# Side-chain swaps in a minibinder against a MerR family regulator

The target is a MerR family transcriptional regulator from Dyadobacter.

Target sequence: MENDQLIAIEVFCTNYNVEYAFVESLQEHDLIDTVIVDNTRFLQIPQLHRIERIIRLHHDLDINLEGIEAIQSLLGRIEHLDREIASLRNRLRFYETGL

Starting binder sequence: MSEDYENIELSESTKEALEDLLRVFKALLGTKEEDIPSDEEIEEFVKKAFIKFGPFFNPNKAEWWVPALIQFLKEKRQ

Here is the predicted structure of the unmutated complex.
Amino acid sequence: MENDQLIAIEVFCTNYNVEYAFVESLQEHDLIDTVIVDNTRFLQIPQLHRIERIIRLHHDLDINLEGIEAIQSLLGRIEHLDREIASLRNRLRFYETGL
Amino acid sequence: MSEDYENIELSESTKEALEDLLRVFKALLGTKEEDIPSDEEIEEFVKKAFIKFGPFFNPNKAEWWVPALIQFLKEKRQ
């Protein structure tokens, strides 16, 4: 994971019109991961959808960081279970066609 | 039942946040996605969610997301 795709936090904040301090608080609560390159912090582009979700939950619904932690954990578990169900359904479909 | 909250305008950003919240509430309350059909069932579901999740909202703002979620669910049904 050396440098698949990175975006500087300052660039992200400008594009999403959010405070740098808010993004720092997310990192301090282990809600997002950052990478440091040459003393500059970067966000990982695969995590942007997660960060966007956090911003919507906090800004639009006024959910505190503890609630965001709970929601993110539960959504991650739901998404994992959904992928597992899809995999099992694909296996069943092969039985219907593998005669 | 009062319809005071039916005319809340919801931005696309807010709708996405409500969808994520709804997925969590359905999972925790044991409700399947297709199991919320009537106005009375919507309100009961949201009240149960409010009791369980109220502490995760800022105290003065919990009253806002309840009517927003009710409105969102009614719009999805239609």

All structures and binding effects described here are predicted by computation, and none has been measured in a laboratory.

## 1. R23K + N60L

Binder Arg23, in helix 1, lies against target Leu75 and forms salt bridges with target Glu79 and Asp82. Binder Asn60, in a loop, makes no lasting contact. With both swapped, predicted affinity is essentially unchanged, and the starting design stays. Lys23 keeps the Leu75 contact without the salt bridges, which suggests that they contribute little.

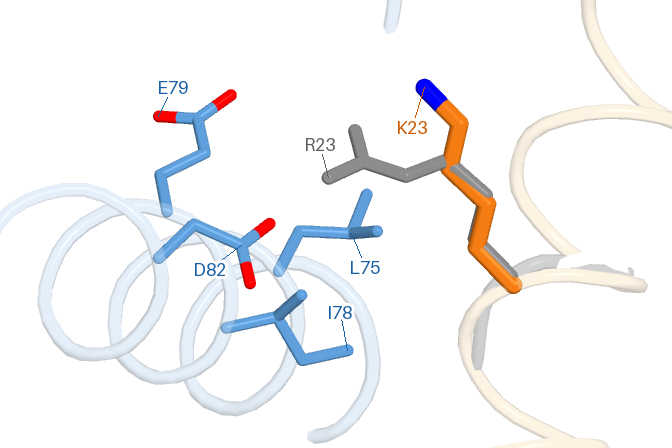
R23K with target Leu75, Ile78, Glu79 and Asp82, with the old side chain in gray, the new one in orange and target residues in blue. These views use one predicted model apiece and draw its polar contacts as dashes; some don't hold up in repeat predictions, and the text doesn't count them.

## 2. A17T + R23E

In binder helix 1, Ala17 nestles against target Arg56, Leu57 and Leu61, while Arg23 reaches target Leu75, Glu79 and Asp82. Predicted affinity decreases. Thr17 trades the alanine's contacts for a hydrogen bond to target Asp60, which loses its bonds to binder Ser13 and Thr14, and Glu23 only grazes Leu75. Crowding by threonine or repulsion between acidic side chains could be responsible.

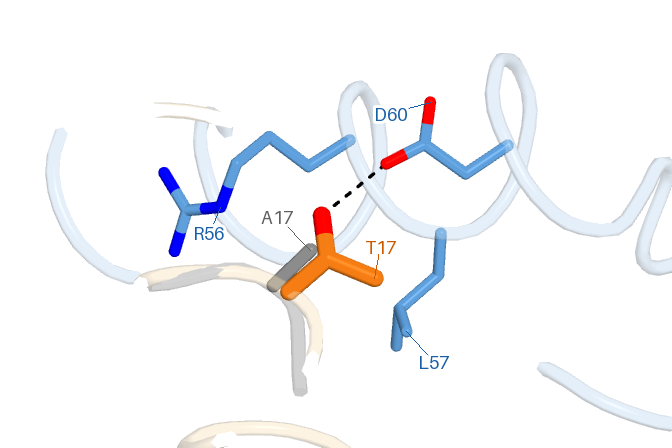
A17T with target Arg56, Leu57 and Asp60, the old binder superimposed on the new pose.

## 3. K61S

Binder Lys61, in helix 3, rests against target Asp62. The swap to serine increases predicted affinity, and this variant becomes the best design so far. Ser61 still touches Asp62, while binder Arg23 loses its salt bridge to target Glu79. These contacts do not explain the gain.

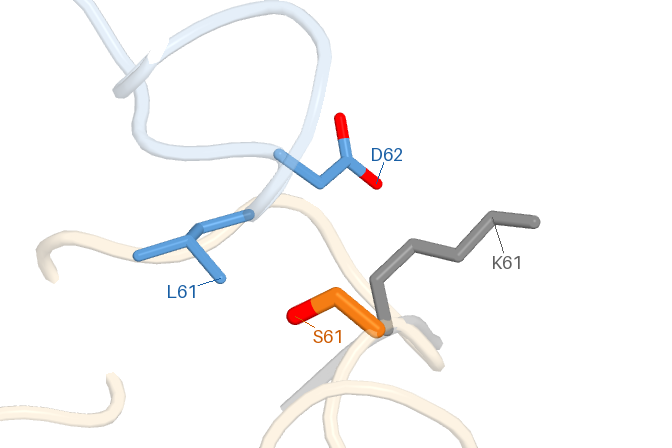
K61S with target Leu61 and Asp62.

## 4. S13A + D20A + N58R

Binder Ser13 touches target Arg56 and hydrogen-bonds to target Asp60, and binder Asp20 meets target Leu75. In the binder's loop, Asn58 bonds to target Asp62 through both backbone and side chain. Predicted affinity decreases sharply, and the binder can no longer be placed reliably. Removing the polar groups that hold Asp60 and Asp62 is a plausible cause, though the swaps cannot be separated.

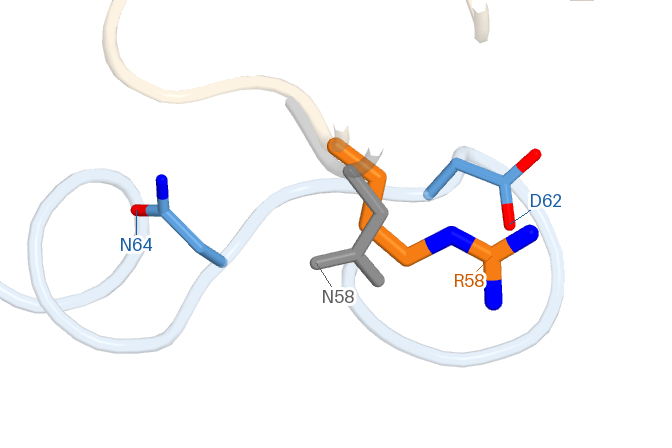
N58R with target Asp62 and Asn64.

## 5. L69I

Leu69, in binder helix 3, has no persistent contact with the target. Isoleucine here decreases predicted affinity. It makes no lasting contact either, so the effect may be indirect, perhaps because a side chain branched next to the backbone suits this helix less well.

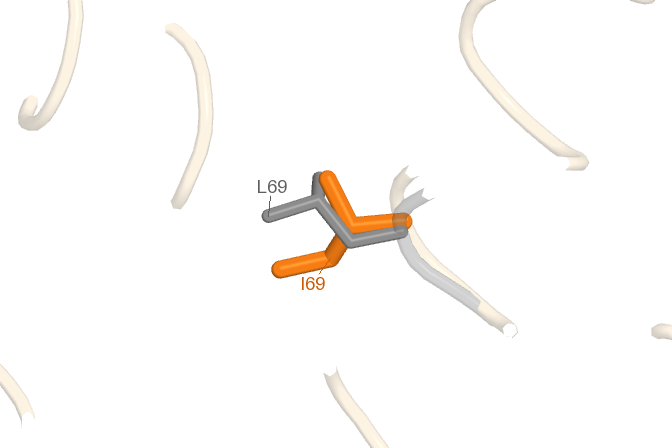
L69I, with no target residue near enough to draw.

## 6. N58W

This swap changes only binder Asn58, the loop residue hydrogen-bonded to target Asp62. The result is a large decrease in predicted affinity, with no dependable model of the complex. The bulky indole probably cannot reproduce the close polar fit of the small amide.

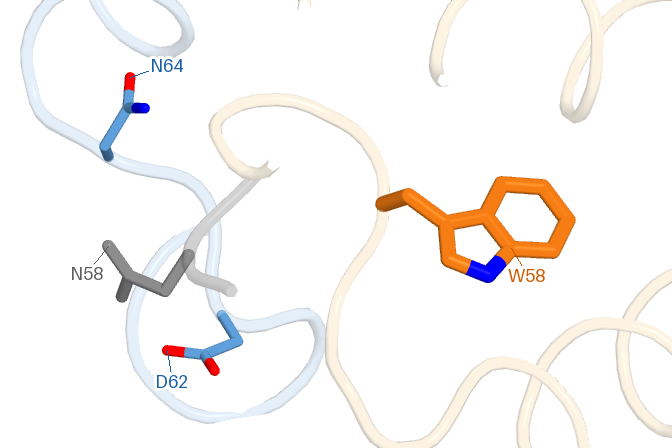
N58W with target Asp62 and Asn64, the variant superimposed on the earlier design's pose.

## 7. A17Q + D20S

Binder Ala17 sits among target Arg56, Leu57 and Leu61, and Asp20, a helical turn along, touches target Leu75. Predicted affinity decreases steeply, and the binding arrangement becomes uncertain. Together with variant 2, this suggests that position 17 has little room for a larger polar residue, although both variants carry a second swap.

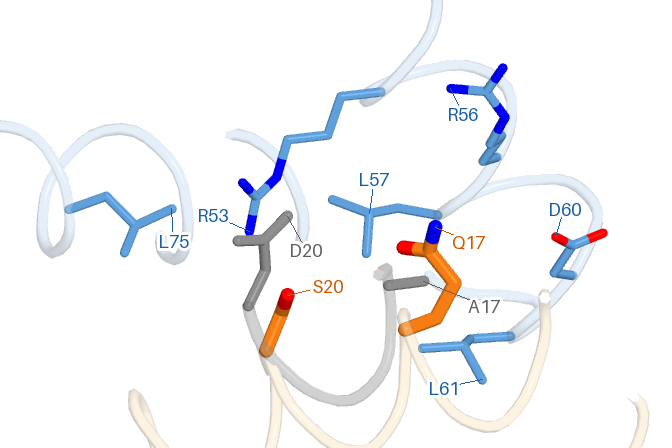
A17Q + D20S with target Arg53, Arg56, Leu57, Asp60, Leu61 and Leu75.

## 8. R23K + L28E

In binder helix 1, Arg23 contacts target Leu75 and Leu28 contacts target Leu74. Predicted affinity increases, and both swaps are carried forward. Lys23 and Glu28 keep the same partners, presumably through the nonpolar stems of their side chains. Binder Phe57 gains a backbone hydrogen bond to target Asn64, while binder Phe56 loses touch with target Glu66. The new bond may help, but neither swap can be credited alone.

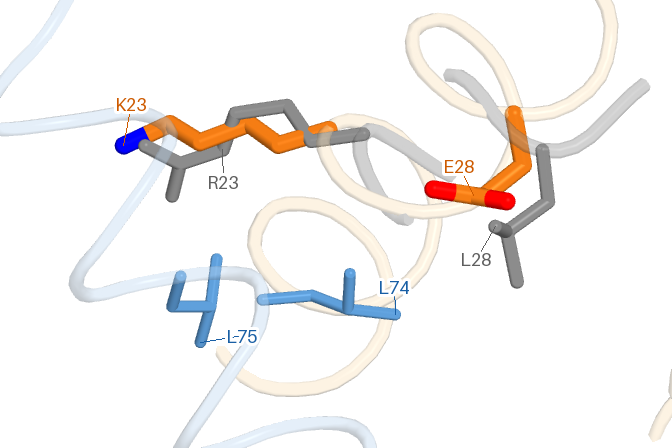
R23K + L28E with target Leu74 and Leu75.

## 9. E16L

Glu16, in binder helix 1, lies along target Arg56 and forms a salt bridge with it. Predicted affinity holds about level with leucine, so the swap is not kept. Leu16 still touches Arg56, and nonpolar contact with the arginine's stem may offset the lost charge pair.

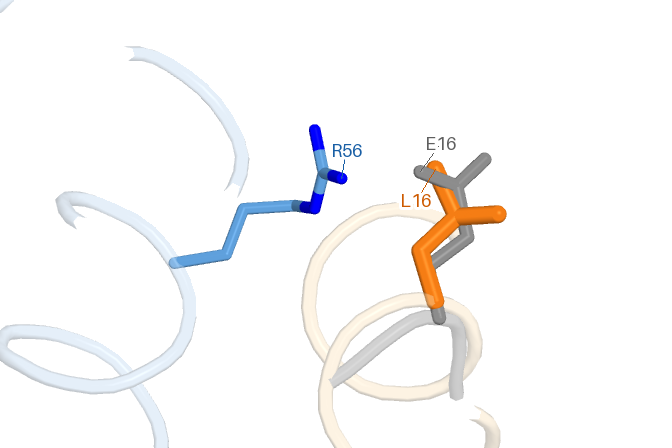
E16L with target Arg56.

## 10. S13Y + N58L + W65L

Binder Ser13 and Asn58 hydrogen-bond to target Asp60 and Asp62, respectively, and Trp65 in binder helix 3 brushes target Leu61. This combination greatly decreases predicted affinity.

Tyr13 lies against target Arg56 without bonding to Asp60, and Leu58 keeps the backbone bond to Asp62 but lacks the side-chain one. Binder Phe57 loses its hold on target Leu61 and Asn64. New contacts, including those of binder Leu65 and Trp64 with Leu61, apparently cannot make up for these losses.

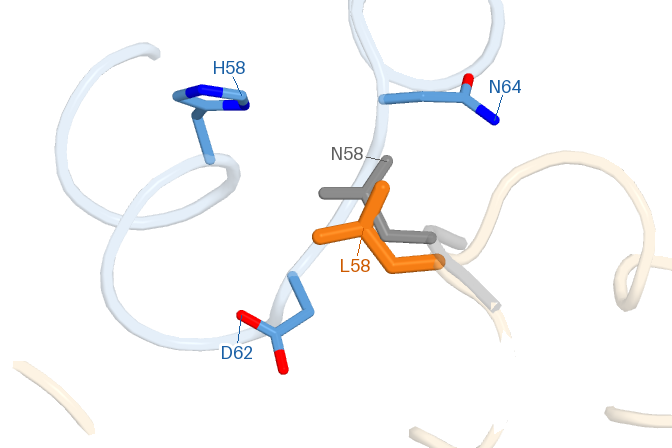
N58L with target His58, Asp62 and Asn64.

## 11. E16L + L21I + K76L

Binder Glu16 pairs with target Arg56, binder Leu21 touches target Leu61, and Lys76 in binder helix 3 has no regular target partner. Predicted affinity increases, making this the best design so far. Leu16 and Ile21 keep the same neighbors and Leu76 gains none, while the salt bridge and the bond from binder Phe57 to target Asn64 disappear. Since E16L alone is neutral, the gain probably involves the other swaps, but the contacts do not show how.

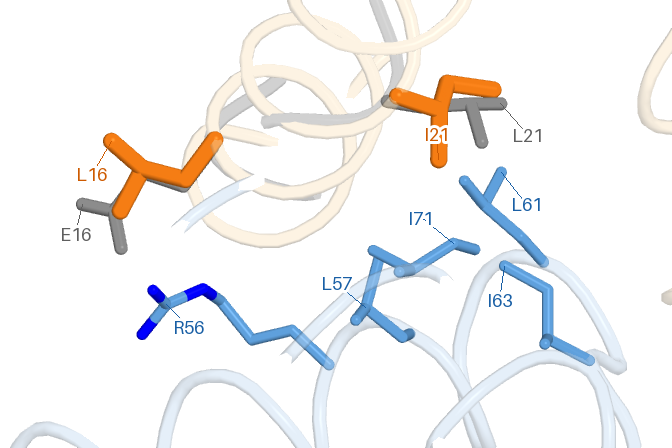
L21I + E16L with target Arg56, Leu57, Leu61, Ile63 and Ile71.

## 12. K26L + F53M + P55G

Binder Lys26 and Phe53 have no stable target contacts, whereas the backbone of Pro55, in binder helix 2, hydrogen-bonds to target Asn64. A large decrease in predicted affinity follows. Leu26 and Gly55 are off the interface, and Met53 only skims target Ile71. Binder Ile21 gains nonpolar contacts, but binder Phe56 and Asn58 lose their backbone pairing with target Asn64 and Asp62. Flexible glycine may loosen this segment, though the other swaps could contribute.

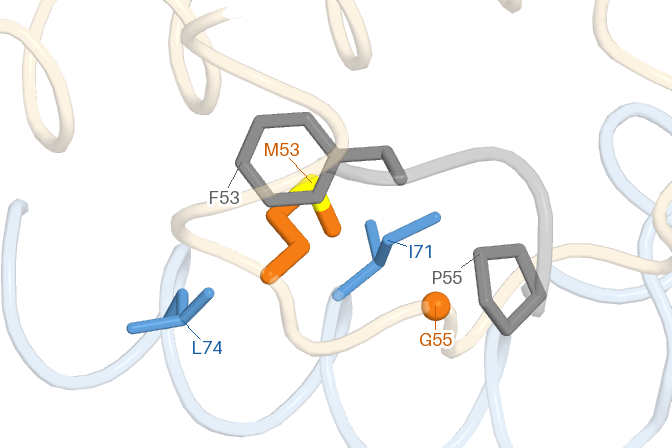
P55G + F53M with target Ile71 and Leu74.

## 13. L18A + F57I + W65F

Binder Leu18, Phe57 and, faintly, Trp65 all touch target Leu61, and Phe57 also meets target Ile63. Predicted affinity decreases greatly, and no reliable binding mode emerges. Each swap shrinks a side chain, so together they probably leave too little nonpolar surface around Leu61.

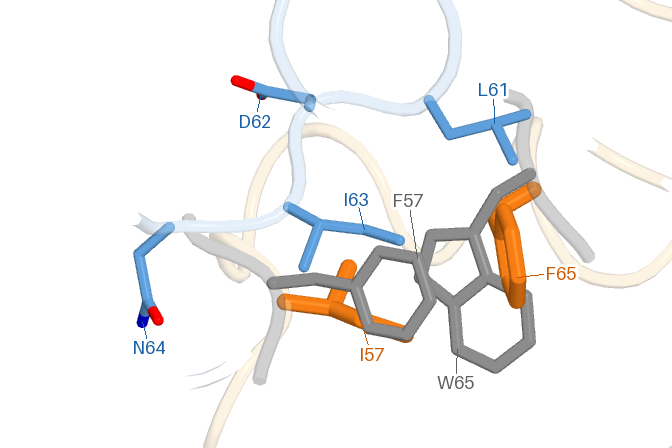
F57I + W65F with target Leu61, Asp62, Ile63 and Asn64.

## 14. S13N + L16Y + F56I

Binder Ser13 and Leu16 touch target Arg56, with Ser13 also bonding to target Asp60. Binder Phe56 covers target Gly67, Ala70 and Ile71, and its backbone bonds to target Asn64. The variant shows a steep decrease in predicted affinity. The binder shifts, and none of the new residues holds a contact. Isoleucine may fail to fill the space beside the small Gly67 and Ala70, but the helix 1 swaps could matter as much.

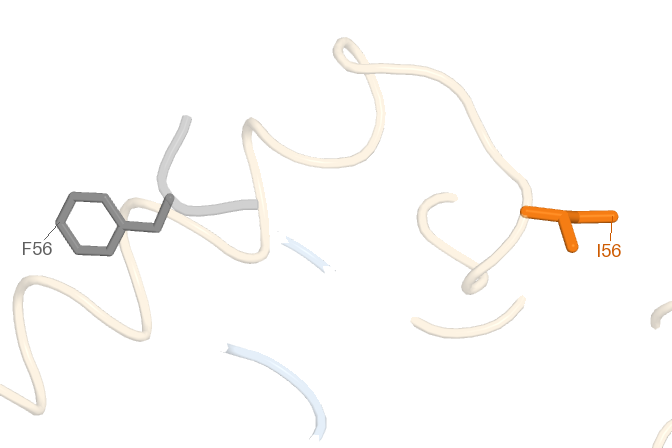
F56I, the old binder superimposed on the new pose, with no target residue near enough to draw.

## 15. P55G

Binder Pro55, whose backbone bonds to target Asn64, is now swapped alone. Predicted affinity decreases sharply, and the binder's placement becomes unreliable. Glycine could offer the same backbone bond, so proline's value probably lies in its rigidity. That reading also fits the lost backbone pairing in variant 12.

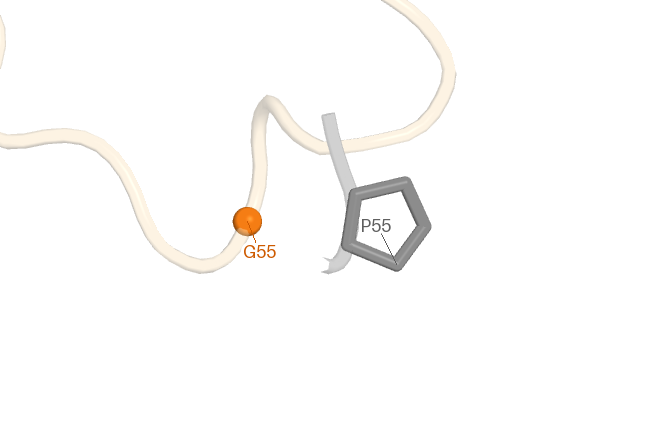
P55G, the variant superimposed on the earlier design's pose, with no target residue near enough to draw.

## 16. E44D + W65F

Glu44 in binder helix 2 makes no sustained target contact, and binder Trp65 lightly touches target Leu61. The pair of swaps decreases predicted affinity. Asp44 stays off the interface, while binder Phe65 and Trp64 settle against Leu61. Binder Ile21 reaches target Ile71, and binder Ser61 bonds to target Asp62. These added contacts leave the decrease unexplained.

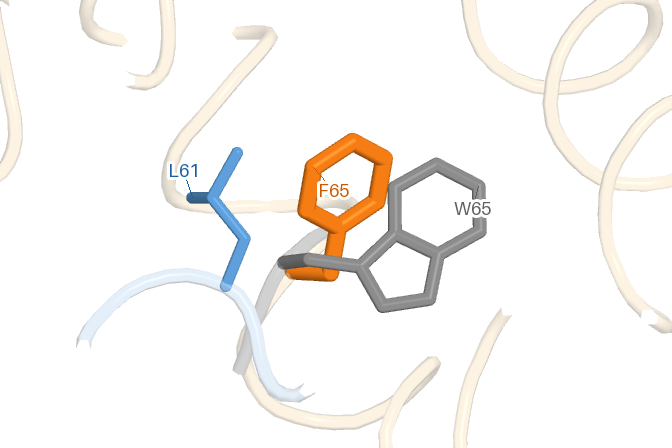
W65F with target Leu61.

## 17. W65F

Here binder Trp65, at the edge of target Leu61, is the only residue changed. Predicted affinity again decreases, so this swap could account for the previous result. Phe65 moves against Leu61, and binder Phe57 loses that contact. That loss is not seen in variant 16, so a likelier shared cause is that the larger tryptophan better supports the binder's own fold.

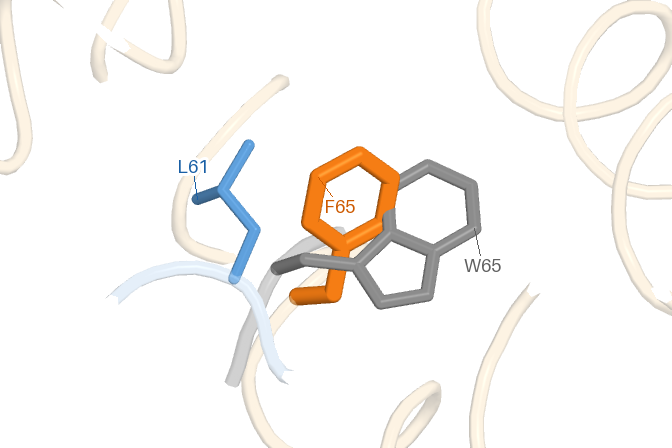
W65F alone, with target Leu61.

## 18. F57I

Phe57, in the binder's loop, lies over target Leu61 and Ile63. Isoleucine brings a large decrease in predicted affinity. Ile57 makes only glancing contact with target Leu61, Asp62 and Asn64. Although binder Ile21 gains neighbors, binder Thr14, Ala17 and Phe56 lose packing against target Asp60, Leu57 and Ala70, respectively. The aromatic ring's reach and breadth seem to help seat the whole interface.

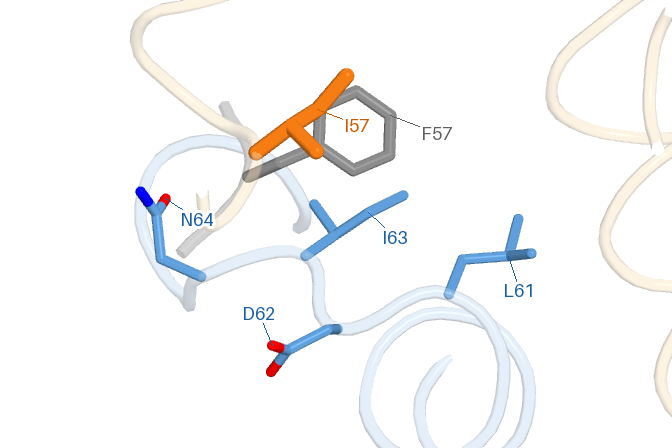
F57I with target Leu61, Asp62, Ile63 and Asn64.

## 19. M1N

Met1, at the binder's N-terminus, has no consistent target contact. Predicted affinity stays about the same, and the swap is not adopted. Asn1 also finds no partner, as expected of a position outside the interface.

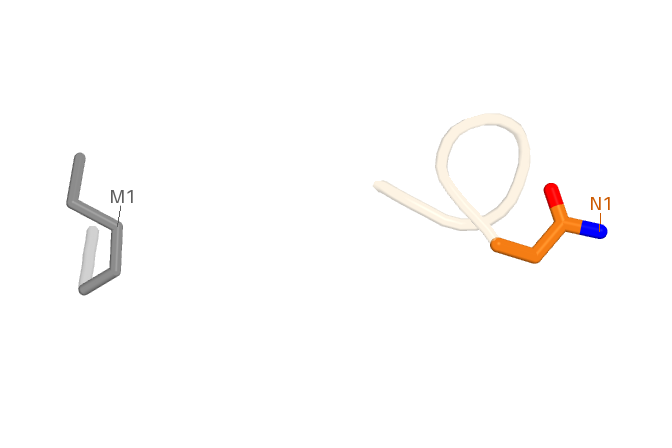
M1N, the old binder superimposed on the new pose, with no target residue near enough to draw.

## The final design and what the predictions favor

The best design overall is variant 11, which carries E16L + L21I + R23K + L28E + K61S + K76L. Its predicted affinity is far higher than that of the starting design, and its interface is modelled with confidence.

Final binder sequence: MSEDYENIELSESTKLALEDILKVFKAELGTKEEDIPSDEEIEEFVKKAFIKFGPFFNPNSAEWWVPALIQFLKELRQ

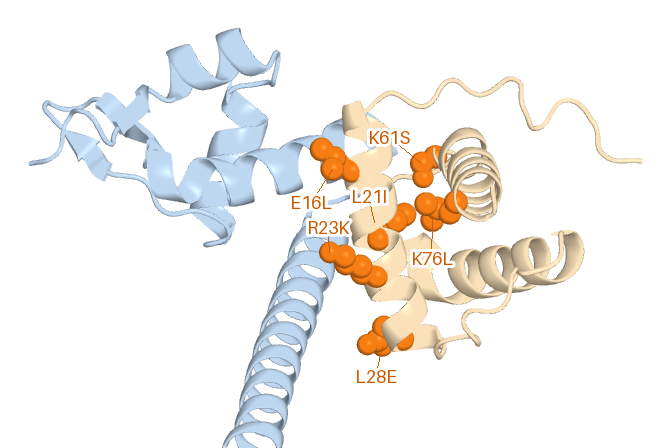
The final complex, with the target in pale blue, the binder in pale orange and side chains that differ from the start as orange spheres.

The predictions favor a binder that surrounds target Leu61 with nonpolar side chains and hydrogen-bonds to the nearby target Asp60, Asp62 and Asn64. The clearest evidence concerns binder positions 55 to 58, where single swaps support a rigid proline at 55, an aromatic ring at 57 and a compact hydrogen-bonding amide at 58. Binder Phe56 appears to suit the surface at target Gly67, Ala70 and Ile71, although it is changed only in combination.

In binder helix 1, combined swaps point to a small hydroxyl side chain at 13, which holds target Asp60 together with binder Thr14, a small residue at 17, and aliphatic residues at 18 and 21. The salt bridges from binder positions 16 and 23 appear dispensable. In helix 3, the predictions prefer serine to lysine at 61, tryptophan to phenylalanine at 65 and leucine to isoleucine at 69.

The changes to avoid are those that loosen the binder's backbone at 55, remove the ring at 57 or add bulk at 58 and probably 17. Extra contacts elsewhere do not reliably increase predicted affinity.